Substitutions in a Nanobody Designed Against a Phage Holliday Junction Resolvase

The target was a phage Holliday junction resolvase.

Target sequence: MKKRIEIFYLENDKNLGNPKGSSRPRFSGGGHTYMPAPYVKHKKFVAEQLPDLMIDKPIRLTIEFYFKPSKSWPKHKKESHIGQPHSIKPDIDNLLKTILDAGNNKLWTDDVLISEIRTFKKWDSVARTVLIIEELNNDEQDV

Starting nanobody, numbered sequentially along the chain: QVQLVESGGGLVQPGRSLRLSCAASGYDISKSNTAWYRQAPGKQRELVASIIKNGETVYADSVKGRFTISRDNGKNTVYLQMNSLKPEDTAVYYCNVGYADYWGQGTQVTVSS

All structures and effects on binding described here came from computational prediction, not from laboratory measurement.

The first candidate was N33E+S50R. Nanobody N33, in CDR1, hydrogen-bonded to target Q49 and the E6 backbone, and both it and S50, in CDR2, lay against target F8. The candidate was predicted to bind far worse than the starting design, the initial baseline. It could not be placed reliably on the target, perhaps because long, charged side chains suited the aromatic F8 poorly.

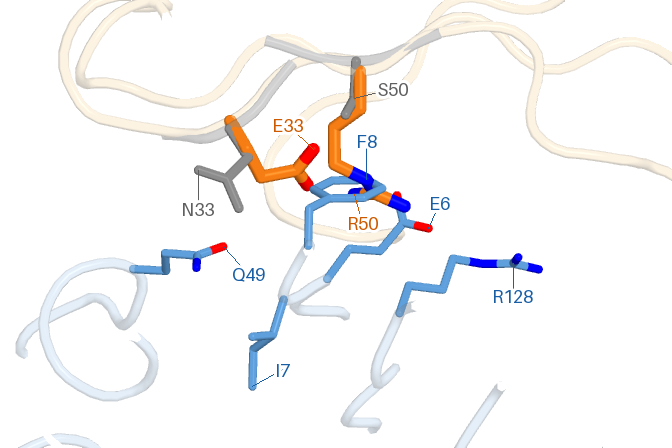
N33E+S50R is overlaid on the baseline pose near target E6, F8 and Q49, with old side chains gray, new ones orange and target residues blue. In every panel, a dashed line is a polar contact in that particular model; a bond that most other predictions lack is treated as absent in the text.

I52Y replaced a CDR2 isoleucine that rested against target F8, L10 and Q49. Relative to the baseline, it greatly weakened the predicted interaction. No dependable binding arrangement emerged, suggesting that tyrosine was too bulky for this largely hydrophobic spot.

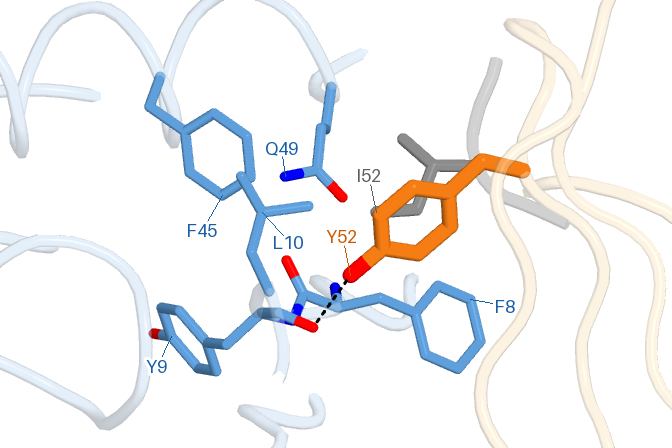
I52Y is shown with target F8, L10, F45 and Q49.

K53R+E56D made conservative changes in CDR2, where K53 hydrogen-bonded to the target's E48 backbone and touched Q49, and E56 met target L10. In the model, this looked like a step backward. D56 kept the L10 contact, but R53 bonded to the L50 backbone instead and came near target K106. Repulsion between these positive charges may have contributed.

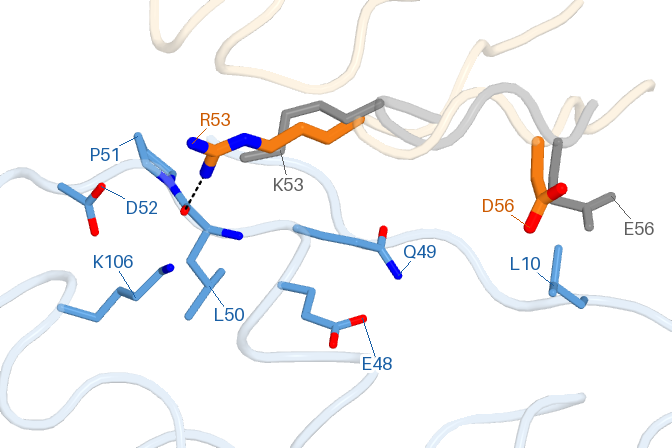
K53R+E56D is shown with target L10, E48, L50 and K106.

N96T+D101P altered CDR3, where N96 only grazed target R4 and D101 lay against target K2 and R4. With both applied, binding was expected to strengthen, and this became the baseline. T96 touched and hydrogen-bonded to target E6, while P101 retained K2. Nanobody A35, Y99 and W103 gained contacts with target F8, K3 and R4, respectively. Either the new hydrogen bond or a loop stiffened by proline could have helped.

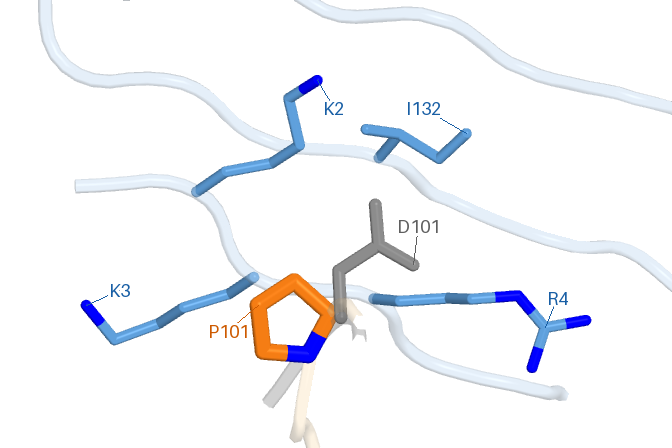
D101P is shown with target K2, K3 and R4.

N33I+K53N replaced the asparagine bonded to target E6 and Q49 and the lysine now bonded to the target backbone at E48 and L50. Predicted binding was far weaker than for the baseline, and the complex was uncertain. Isoleucine's side chain cannot form hydrogen bonds, and asparagine has less reach than lysine, so either change might have removed a polar anchor.

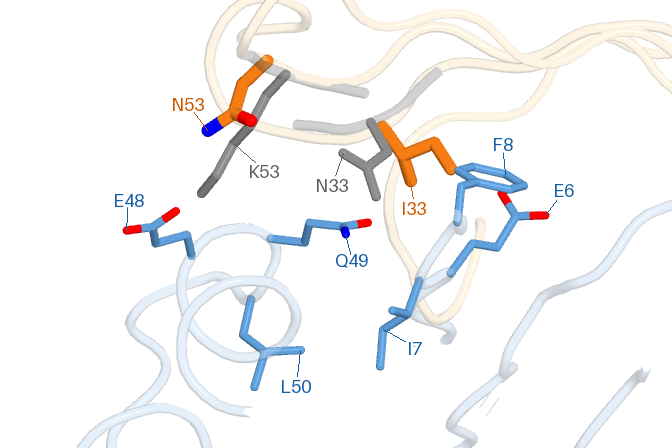
N33I+K53N is overlaid on the baseline pose near target E6, E48, Q49 and L50.

A35R+Y59I changed a CDR1 alanine touching target F8 and a CDR2 tyrosine that just brushed target V126. By the model's estimate, this nanobody plausibly bound far worse, and no trustworthy complex was obtained. Arginine may have overfilled the space beside F8, although Y59I could also have been responsible.

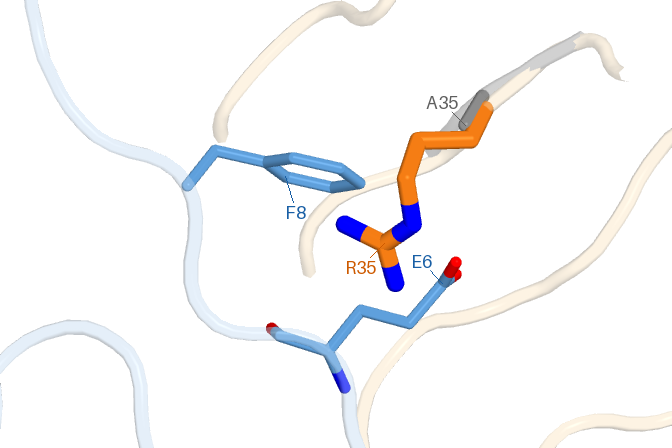
A35R is overlaid on the baseline pose near target E6 and F8.

In V58P+Y99A, the original CDR2 valine made only glancing contact with target Y9 and V126. The CDR3 tyrosine lay against target K3, P51 and L53 and formed a backbone-to-backbone hydrogen bond with R4. According to the prediction, the variant bound far worse than the baseline. P58 skimmed target F8 and Y9, A99 kept only K3, and nanobody K53 lost its bond to L50. Since alanine can make the same backbone bond as tyrosine, its loss suggested that the ring had helped position the loop, though the proline may have contributed.

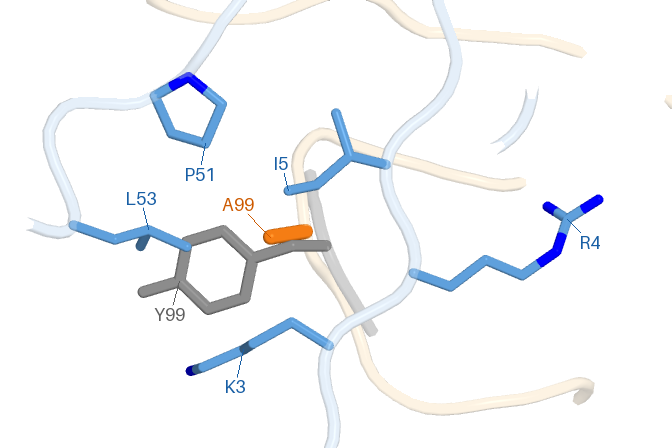
Y99A is shown with target K3, R4, P51 and L53.

S50L+Y99E replaced the serine beside target F8 and the tyrosine against target K3, P51 and L53. The pair made the modelled interaction much weaker, leaving the binding orientation unresolved. Leucine may have crowded F8, and glutamate offered a charge where P51 and L53 probably favored a hydrophobic ring.

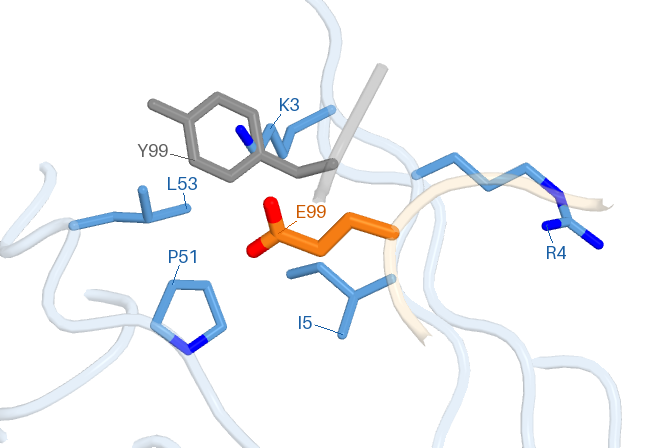
Y99E is shown with target K3, R4, P51 and L53.

K31L+T34S changed CDR1, where K31 had no persistent target contact and T34 barely reached target F8. The computed result looked like an improvement, and both substitutions entered the baseline. L31 likewise made no lasting contact, and S34 remained at the fringe of F8, so the contacts did not explain the gain.

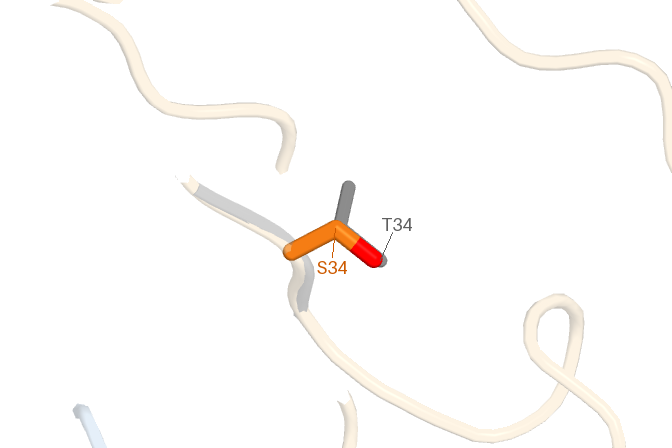
T34S is shown with no target residue close enough to be drawn.

N33Y+Y99E replaced the asparagine at target E6, F8 and Q49 together with the tyrosine at target K3, P51 and L53. With these applied, the interaction was expected to weaken sharply. The model found no convincing placement. A bulky ring at 33 may have disrupted the hydrogen bonds there, while glutamate again removed the aromatic surface at 99.

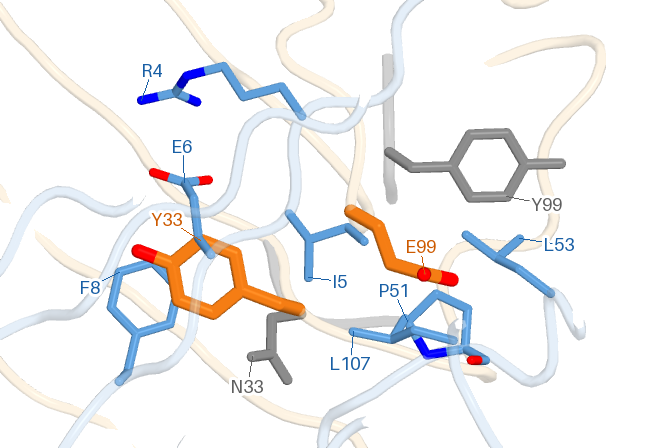
N33Y+Y99E is overlaid on the baseline pose near target E6, F8, P51 and L53.

S50V changed only the serine against target F8. With it in place, predicted binding was weaker than for the baseline. Valine still touched F8, but nanobody A35 lost its own F8 contact, and I52 lost one it had acquired with target F45. The branched side chain may have nudged F8 away from A35, so added hydrophobicity alone was apparently not enough.

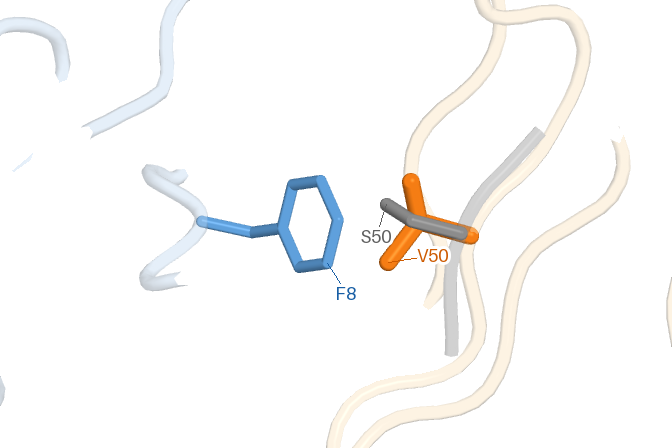
S50V is shown with target F8.

S50R+I52L altered that serine and the isoleucine contacting target F8, F45 and Q49. The prediction indicated that this nanobody plausibly bound far worse, with no well-defined complex. Arginine at 50 was again a likely misfit beside F8, but leucine's different branching could also have mattered.

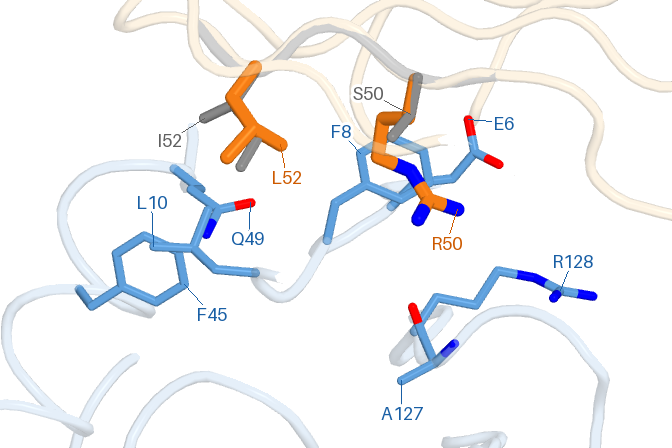
S50R+I52L is overlaid on the baseline pose near target F8, F45 and Q49.

T96N restored the original asparagine in place of the threonine hydrogen-bonded to target E6. The variant was predicted to bind about as well as the baseline, which kept T96. N96 only brushed target R4 and E6. Nanobody Y37 gained a hydrogen bond to target R128, Y99 exchanged target L53 for I5, and I52 lost F45. The threonine's bond thus seemed dispensable, pointing to D101P as the likelier source of the earlier CDR3 gain.

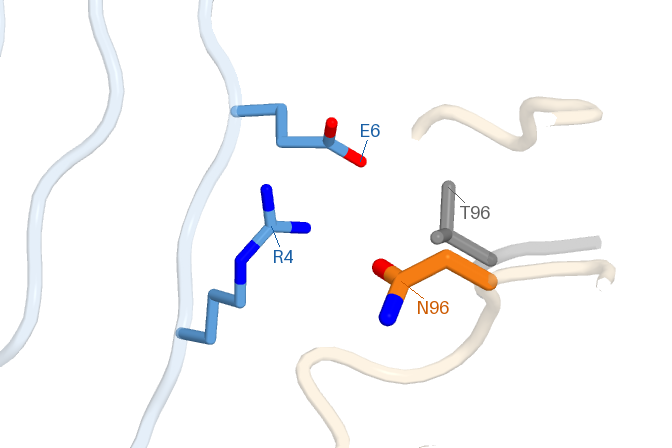
T96N is shown with target R4 and E6.

N33Y+K53Y replaced the residues that hydrogen-bonded to target E6 and Q49 and to the E48 backbone, respectively. Relative to the baseline, it made the computed interaction far weaker, and the nanobody's position was uncertain. Rigid rings probably could not reproduce the bonding geometry of a compact amide and a flexible lysine.

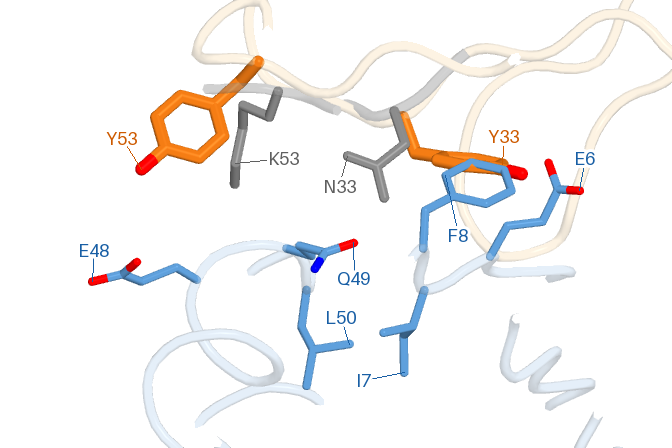
N33Y+K53Y is overlaid on the baseline pose near target E6, F8, E48 and Q49.

S50P placed proline at the serine adjoining target F8. In the model, it looked like a step forward and became the baseline. P50 kept the F8 contact, Y99 traded target L53 for I5, and I52 lost F45. Those shifts had also accompanied the neutral T96N, so they hardly explained the gain. Proline's compact ring may have fitted against F8 without the crowding inferred for valine, leucine and arginine.

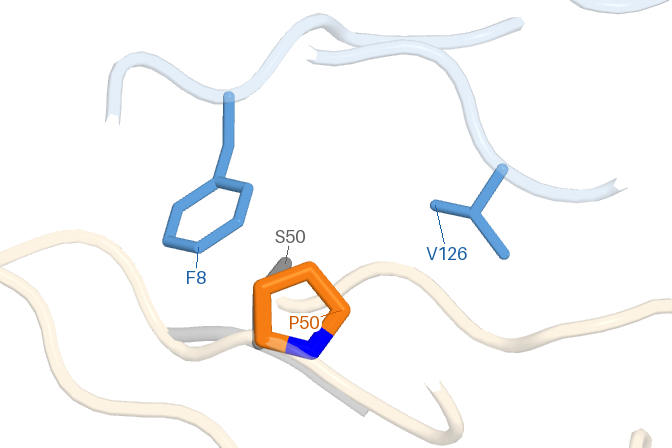
S50P is shown with target F8 and V126.

The best design overall carried K31L+T34S+S50P+N96T+D101P. It had a confidently modelled interface and was predicted to bind far better than the starting nanobody.

Final sequence: QVQLVESGGGLVQPGRSLRLSCAASGYDISLSNSAWYRQAPGKQRELVAPIIKNGETVYADSVKGRFTISRDNGKNTVYLQMNSLKPEDTAVYYCTVGYAPYWGQGTQVTVSS

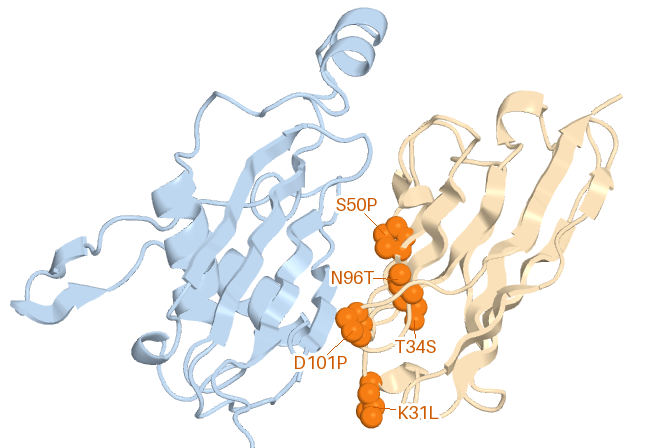
The final complex is shown with the target pale blue, the nanobody pale orange and side chains that differ from the start as orange spheres.

The predictions favored a close fit around target F8, supplied by nanobody N33, A35, L47, P50 and I52. Position 50 did best with proline and worse with valine than with serine, while position 52 preferred isoleucine to tyrosine. They also favored keeping N33 for hydrogen bonds to target E6 and Q49, K53 for the E48 backbone, and aromatic Y99 against K3, I5 and P51, with its backbone paired to R4. These three positions were changed only in paired substitutions, so their individual importance remained an inference.

Proline appeared useful at 101, position 96 accepted threonine or asparagine, and L31 with S34 helped for reasons the contacts left open. Nanobody Y37 bonded to target E6, and D61 and K64 formed salt bridges with target K68 and E11, but none was varied. The changes to avoid, according to the predictions, were bulky or charged side chains beside F8, loss of the polar anchors or the ring at 99, and possibly positive charge directed toward target K106.